The site on MabA, a 3-oxoacyl-[acyl-carrier-protein] reductase from Nocardiaceae, posed two chemical problems at once. An open β-strand edge needed backbone hydrogen-bond partners, while the hydrophobic surface beside it needed side chains shaped to cover it. Every structure and binding outcome here was computed, with nothing measured.

Target sequence: MDLHLDGKIAVVTGAGRGIGLAITEHLTDAGAHVVAGARTMSDRIADLHSEGSVTFVPGDLAGTDAPAELVAAASRLGGTDILINNAGAVTARPGGFTTVTDEDWQSSWPLGMMAAVRTTRAAIPEMLRRGGGAIVTIGSVNAFFPDPAWSTTARSRQL

Starting 65-residue binder: NDYEFYAIILLILLAAKEIGADDLILNVRRVRKDKIVYRPFYRLGDDLDKAIKEIEEKIEEAEKQ

In silico complex, binder last:
């Protein structure tokens, strides 16, 4: 199935590896331009940047200012149509949820939660002004929600 | 429009399949001019191929509109 997103601008956090990179590659293959936010430019993102498919915006997304600066860079290119929040998930561990310490949660909170909050807060007013948009936040079941005991308490999960 | 929304979801599902991701949750919100936030949740894993097929069908339906 050929997908067409020509003329769309996507902001992707954590685009340098893993699913963030794979999403970035699929978005650019569909004709979208990707604004990639990370501390450093990975080799594959550098290739996409040199091809003109990706704009790289350096910054520490755990900081208070970098998420808004990332969205502002997309605004200068025409505005954000698609926001993919992927940075900073707590790494899955052998043994699952019960092995994630308070320190693991505290160390991941600025990048894993607040970066997504801040990019979303920055993007929504612009998306409303532009007449729409999509926001996808990527998480891990084992990092945030233990298997089956909790899944029956979330109403949004009864789809 | 619905085509673009489902295309974004499909690209994410295809990316997850490509790298073998099996524990992802997607929290998805659509922004309209003055309303509706839509929040489908996808738990990836055993049913990823089924989810891809379902989204492909929604894209085909959207193209007929």
């Amino acid at each position: 199935m050929d997908l067409h997103l020509d003329g769309k601008i996507a902001v992707v956090t954590g685009a340098g590896r893993g699913i963030g990179l794979a999403i970035t590659e699929h978005l650019t293959d569909a004709g979208a331009h990707v604004v990639a936010g990370a501390r450093t430019m990975s080799d594959r993102i550098a290739d996409l940047h040199s091809e003109g498919s990706v704009t790289f915006v350096p910054g520490d997304l755990a900081g208070t200012d970098a998420p808004a600066e990332l969205v502002a860079a997309a605004s200068r290119l025409g505005g954000t149509d698609i926001l993919i929040n992927n940075a900073g998930a707590v790494t899955a561990r052998p043994g699952g949820f019960t092995t994630v310490t308070d320190e693991d949660w505290q160390s991941s909170w600025p990048l894993g939660m607040m970066a997504a909050v801040r990019t979303t807060r920055a993007a929504i007013p612009e998306m409303l002004r532009r007449g729409g948009g999509a926001i996808v936040t990527i998480g891990s079941v084992n990092a945030f929600f233990p298997d089956p005991a909790w899944s029956t308490t979330a109403r949004s999960r009864q789809l | 429009n619905d085509y673009e929304f489902y295309a974004i979801i499909l690209l994410i599902l295809l990316a997850a399949k490509e790298i073998g991701a099996d524990d992802l949750i997607l929290n998805v919100r659509r922004v309209r001019k003055d309303k509706i936030v839509y929040r489908p949740f996808y738990r990836l894993g055993d049913d990823l191929d089924k989810a891809i097929k379902e989204i492909e069908e929604k894209i085909e339906e959207a193209e007929k509109q």

The binder's first strand paired with target residues G133 to G139. Its first helix lay against the target helix carrying I19, A22, I23 and H26, and both binder helices met the target's N-terminal loop. Each round altered the parent sequence, meaning the best design up to that point.

## Round 1

For A15L+I59F, the predicted binding outlook was strongly negative. Binder A15 had nestled against target A22 and I23; leucine also reached target I19, while binder A7 and I19 lost contacts. F59 kept target L3 but let go of M1. Extra bulk may have wedged the helices apart, though neither substitution was tested alone.

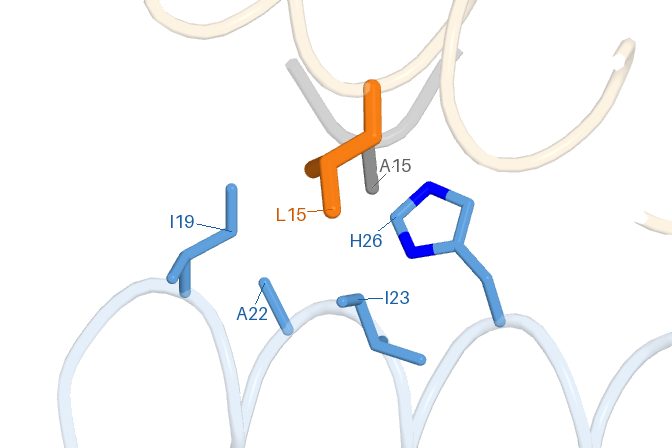
A15L beside target I19, A22, I23 and H26, with the old side chain gray, the new one orange and target residues blue. In every panel, a dashed line is a polar contact in that particular model; the discussion ignores those that don't recur across predictions.

## Round 2

Given L24V+E56Q, predicted binding dropped. Binder L24 had rested on target I19, whereas the shorter valine only grazed I138 and G139. Q56 still lay against target M1, so lost reach at position 24 seemed the likelier cause.

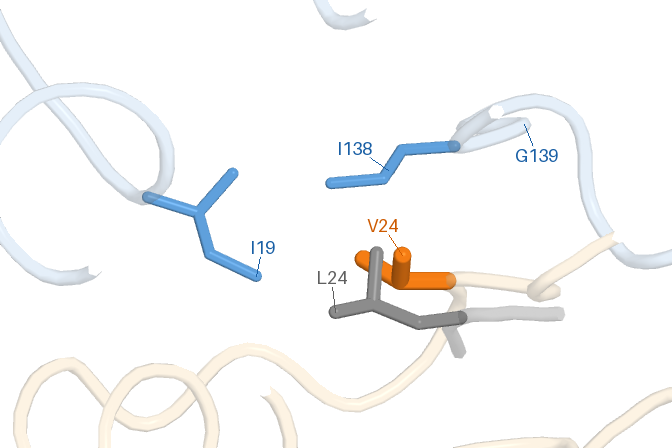
L24V with target I19, I138 and G139.

## Round 3

In terms of predicted binding, L11M+E18A+E56I was a long step backward. Binder M11 retained leucine's partners, target L3, H26 and L27, and I56 stayed on M1. Alanine at 18, however, could not make the glutamate's hydrogen bond to target H26. The binder also shifted, which may have reflected the loss of that polar anchor.

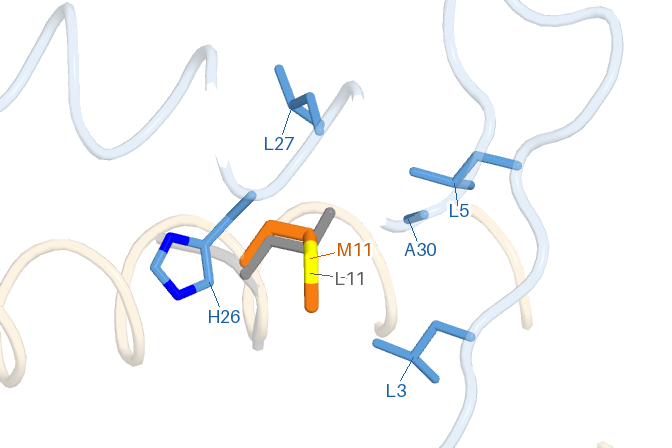
L11M among target L3, L5, H26, L27 and A30.

## Round 4

With D23N+R43Y, predicted affinity was neither gained nor lost. Binder D23 had only skimmed the target, but asparagine hydrogen-bonded to S140 and N142 and leaned on V141. Y43 found target A154, where arginine had had no stable partner. These added contacts brought no evident benefit, and the parent sequence stood.

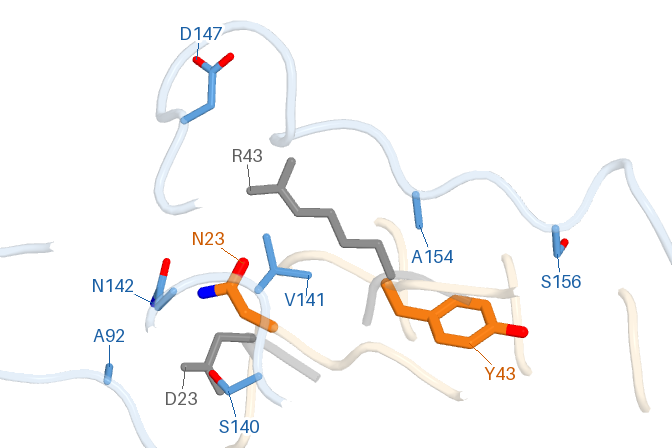
D23N+R43Y near target A92, S140, V141, N142 and A154.

## Round 5

The R29I+D47N+A51I variant was predicted to bind better, and it became the parent sequence. Binder I29 kept arginine's backbone hydrogen bond to target I135, and positions 47 and 51 had no lasting target contact before or after, so their contacts did not explain the gain. Isoleucine favors β-strands and may have steadied the paired edge, but the credit belonged to the three together.

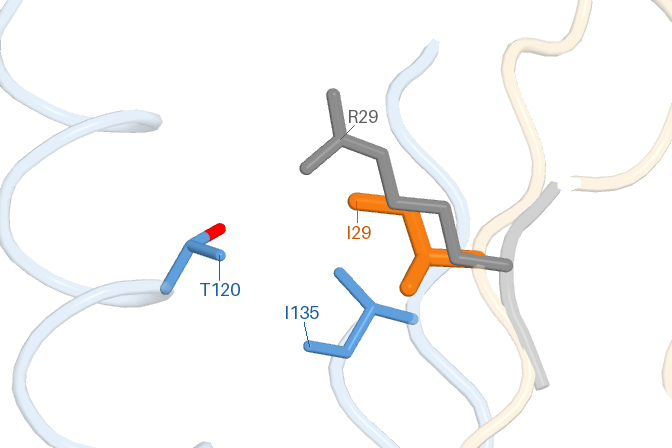
R29I beside target T120 and I135.

## Round 6

A7L+R30K had a negative predicted outlook for binding. Binder A7 had touched target L3, and leucine extended this to H4 and L5. Meanwhile binder Y3 lost its hydrogen bond to the H4 backbone, E4 came off K8, and L10 left L3. Position 30 merely brushed target G133 either way, so the leucine had probably crowded its neighbors out.

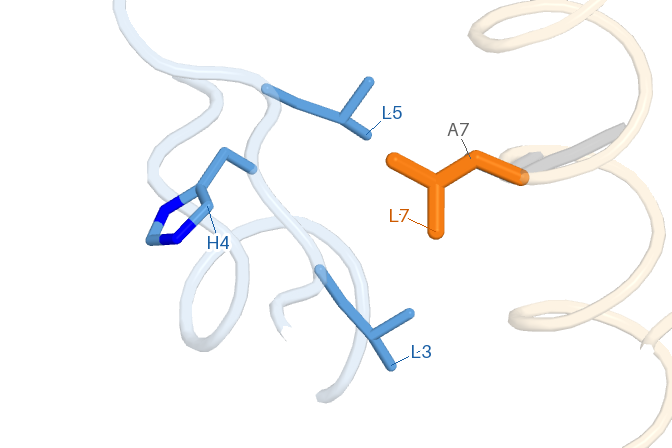
A7L against target L3, H4 and L5.

## Round 7

Given A16F+I36Q+R43N, modelled binding fell. Binder F16 filled space against target I19 and I138 that alanine had scarcely reached, but binder L24 lost I138. Q36 gave up isoleucine's contact with target I124, and N43 gave up arginine's with V141. Backbone hydrogen bonds at both ends of the strand, binder D23 to target V141 and binder K33 to target G131, also disappeared, suggesting a frayed pairing.

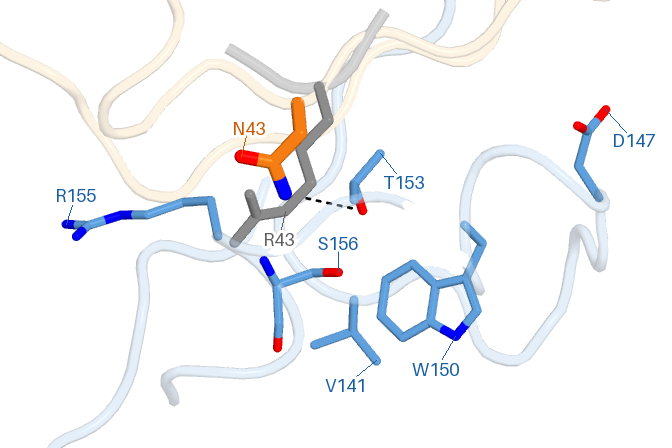
R43N near target V141, D147, W150 and S156.

## Round 8

D23F+E60D was a step backward in predicted binding. Binder F23 settled on target A92, abandoning the aspartate's packing and backbone hydrogen bond with V141, and binder R43 lost V141 too. The shorter D60 hardly reached target M1, which glutamate had touched. Either loss could have mattered.

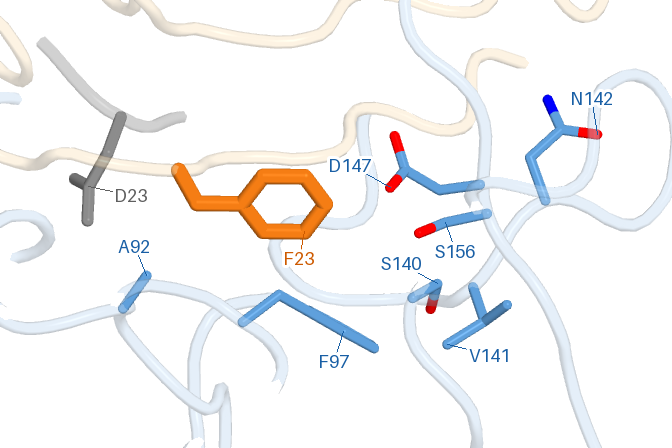
D23F with target A92, S140, V141 and N142.

## Round 9

As a result of E4A+R30I, predicted affinity was lost. Binder E4 had lain against target L5 and K8 and formed a salt bridge with the lysine; alanine kept only a glancing touch on L5. Position 30 remained marginal as isoleucine, so the missing charge pair was the more plausible explanation.

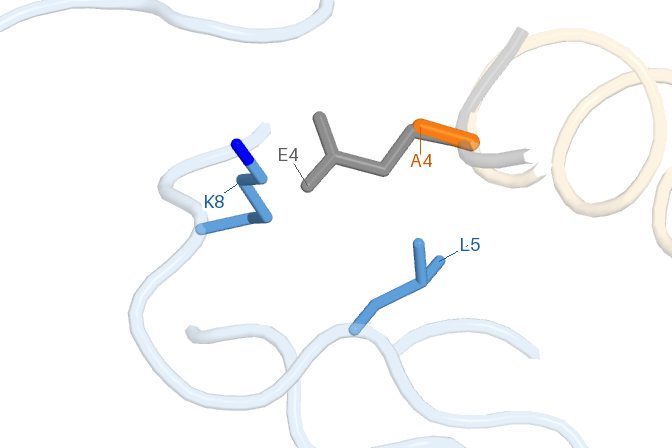
E4A beside target L5 and K8.

## Round 10

Binding-wise, the Y3R+E18I variant was predicted to be impaired. Binder R3 hydrogen-bonded to the backbone of target L3, where tyrosine had used H4. Isoleucine at 18 could not hydrogen-bond to target H26 and barely met it. As in round 3, removing that bond accompanied a decline, though again alongside another change.

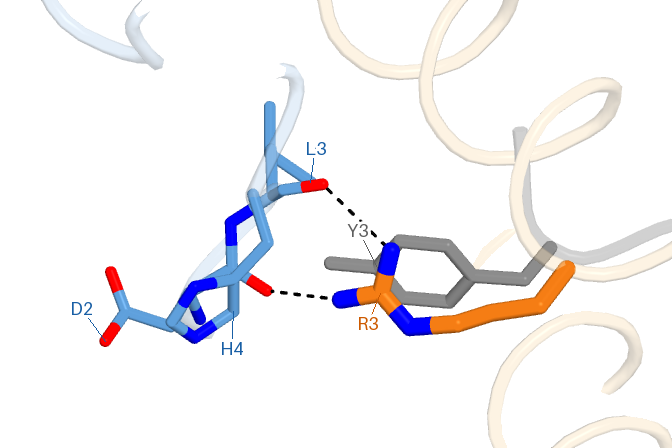
Y3R near target D2, L3 and H4.

## Round 11

For L26S+I29Y+E56V, the computed binding outlook was strongly negative. Binder L26 had covered target V136, which the small, polar serine scarcely touched, and V56 largely withdrew from target M1. Y29 preserved the backbone bond to target I135, but binder K33 lost its bond to G131. Uncovering the hydrophobic face of the strand was probably a substantial part of the cost.

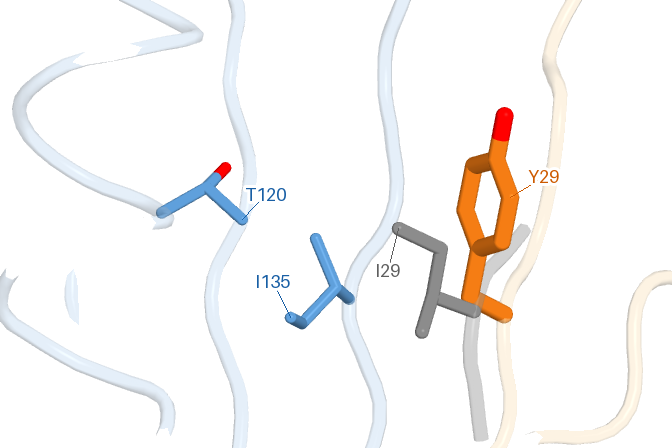
I29Y beside target T120 and I135.

## Round 12

Given K35E+R43K, predicted binding stayed level. Binder position 35 only grazed target L128 with either charge, and K43 loosened arginine's contact with V141. The bond from binder K33 to target G131 also went, suggesting that this end of the pairing was dispensable.

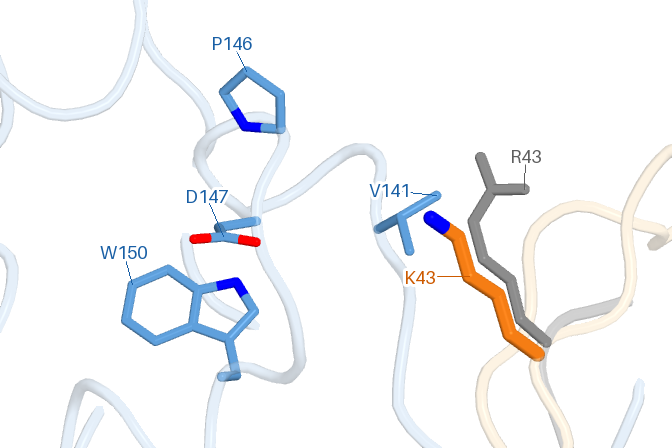
R43K near target V141, P146, D147 and W150.

## Round 13

R32S+R43Y was neither a gain nor a loss in predicted binding. Binder position 32 stayed at the fringe near target G131, and Y43 made only faint contact with V141, where arginine had packed. Binder I36 traded target I124 for L128, and the G131 bond again lapsed. Neither arginine appeared essential.

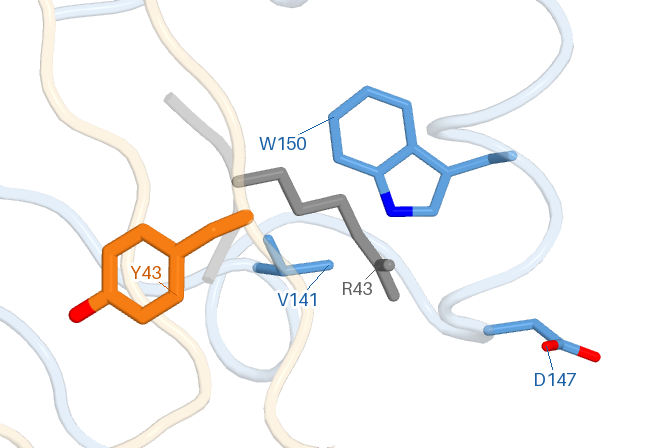
R43Y near target V141, D147 and W150.

## Round 14

With A7G+L11M, affinity was predicted to decline. Glycine removed the methyl group that binder A7 had placed on target L3, while M11 kept leucine's contacts with L3, H26 and L27. Glycine may also have loosened the helix, although a cost from the more flexible methionine could not be excluded.

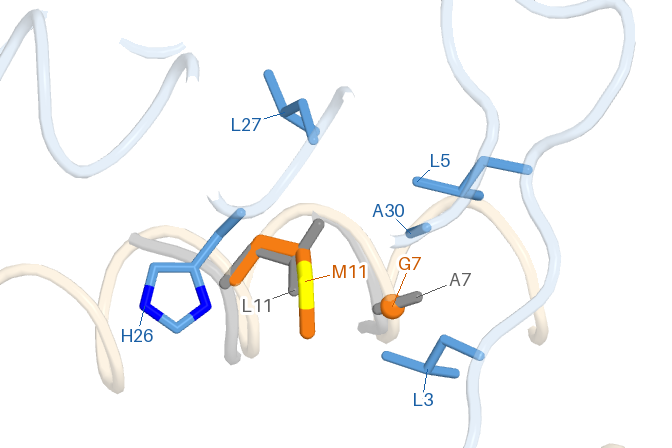
A7G+L11M with target L3, L5, H26, L27 and A30.

## Round 15

The D22R+I25T variant was improved in predicted binding and became the new parent sequence. Binder position 22 had no persistent target contact with either charge. T25 retained the backbone hydrogen bond to target G139 and the packing on V141, shedding isoleucine's contact with S140. Threonine keeps a strand-friendly β-branch while being more polar, which may have suited this spot, but the contacts offered no clear explanation or way to divide the credit.

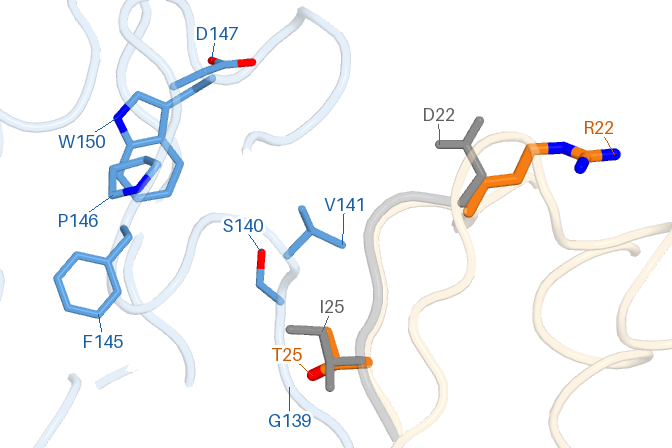
D22R+I25T near target G139, S140, V141 and D147.

## Round 16

Y3T+A15Q+N27Y had a strongly negative predicted outlook. Binder T3 lost tyrosine's bond to target H4, while Y27 kept asparagine's backbone bond to T137. Q15 hydrogen-bonded to target H26 but surrendered alanine's contact with I23. The binder moved, with its E4 and L10 slipping off the target's N-terminal segment, consistent with too much bulk at position 15.

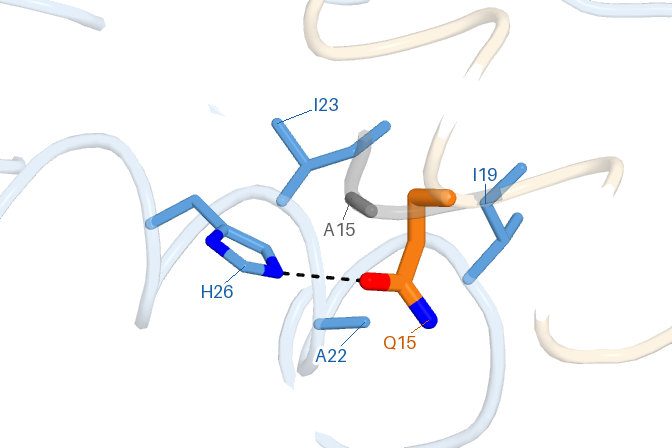
A15Q against target I19, A22, I23 and H26.

## Round 17

Given E4R+A15L+E56D, predicted binding dropped sharply. Binder R4 replaced the salt bridge to target K8 with a like-charge encounter, L15 again reached beyond alanine's partners to target I19, and D56 lost M1. Binder L10 and L11 both left target L3. Repulsion and crowding could each have contributed.

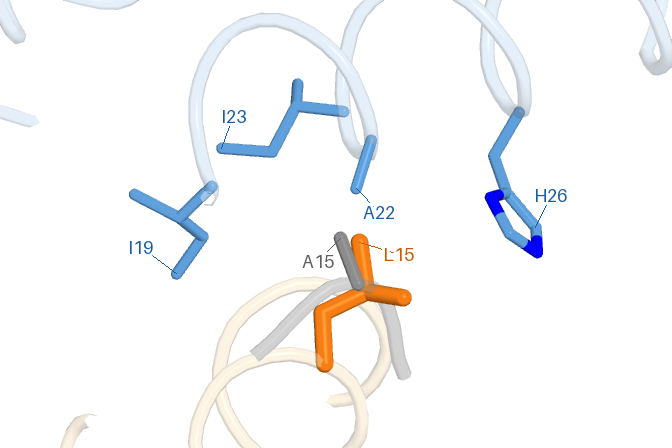
A15L with target I19, A22, I23 and H26.

## Round 18

In terms of predicted binding, I19E+R43E matched the parent sequence. Binder E19 kept isoleucine's contacts with target G18 and I19 and added A22, perhaps using its methylene groups while the charge stayed exposed. E43 largely released target V141, and binder L24 lost target I19, without apparent penalty.

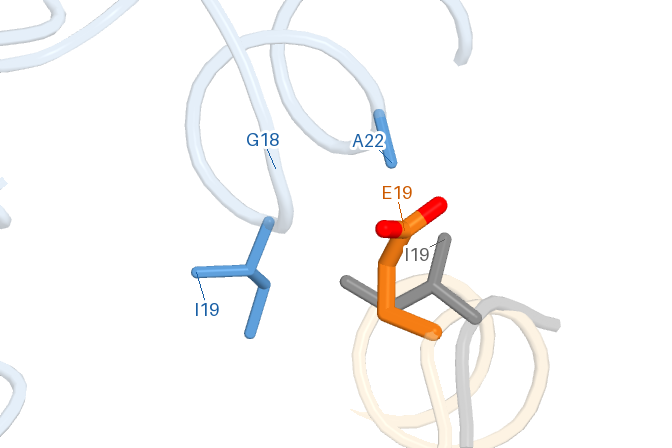
Binder I19E beside target G18, I19 and A22.

## Round 19

As a result of V31I+R43E, predicted affinity was neither gained nor lost. Binder I31 reproduced valine's packing on target M127, L128, G132 and G133, along with its backbone bond to G133. E43 lay on target V141 as arginine had. The extra methyl group at 31 seemed to be accommodated without adding anything.

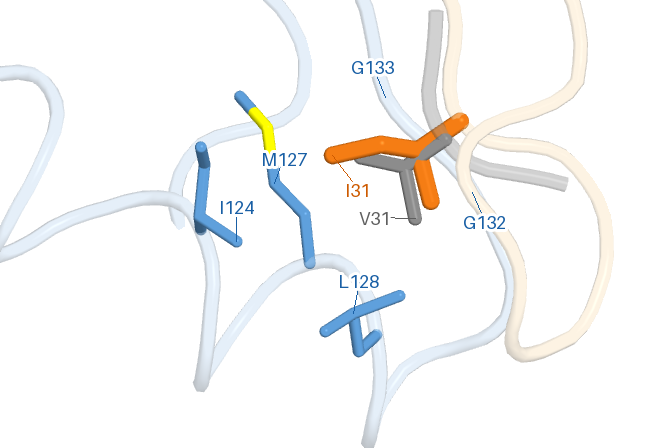
V31I among target I124, M127, L128, G132 and G133.

## What the predictions favor

The best design came from round 15 and carried D22R+I25T+R29I+D47N+A51I. It had a confidently modelled interface and was predicted to bind better than the start.

Final sequence: NDYEFYAIILLILLAAKEIGARDLTLNVIRVRKDKIVYRPFYRLGDNLDKIIKEIEEKIEEAEKQ

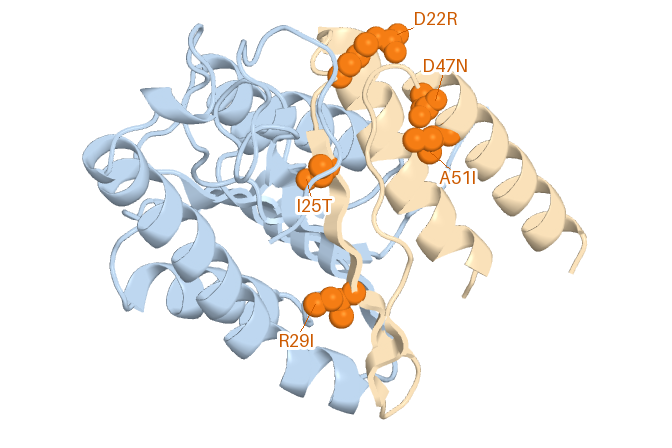
The final complex, with the target pale blue, the binder pale orange and side chains that differ from the start as orange spheres.

Both gains left the central contacts in place, and since substitutions always came in groups, the preferences at single positions remain inferences. The predictions favored a binder strand pairing through positions 25, 27, 29 and 31 with target G139, T137, I135 and G133, with threonine at 25 and isoleucine at 29 in the best version. Beside that backbone ladder they favored hydrophobic cover: binder L24 on target I19 and I138, L26 and V28 on V136, and valine or isoleucine at 31 against M127 and L128.

On the binder's first helix, the preferred arrangement was aliphatic I8, L11 and I12 against target I82, L27 and I23 respectively, with alanines at the close approaches, 7 and 15. Glutamates at binder 4 and 18 supplied polar partners for target K8 and H26. Binder positions 19, 32, 35 and 43 tolerated changes of charge or polarity.

The changes to avoid, judging by the variants predicted to bind worse, were enlarging binder 7 or 15, putting glycine at 7, shortening the leucines at 24 or 26, and removing either glutamate. Added contacts alone were a poor guide, because larger side chains often gained them while their neighbors lost others.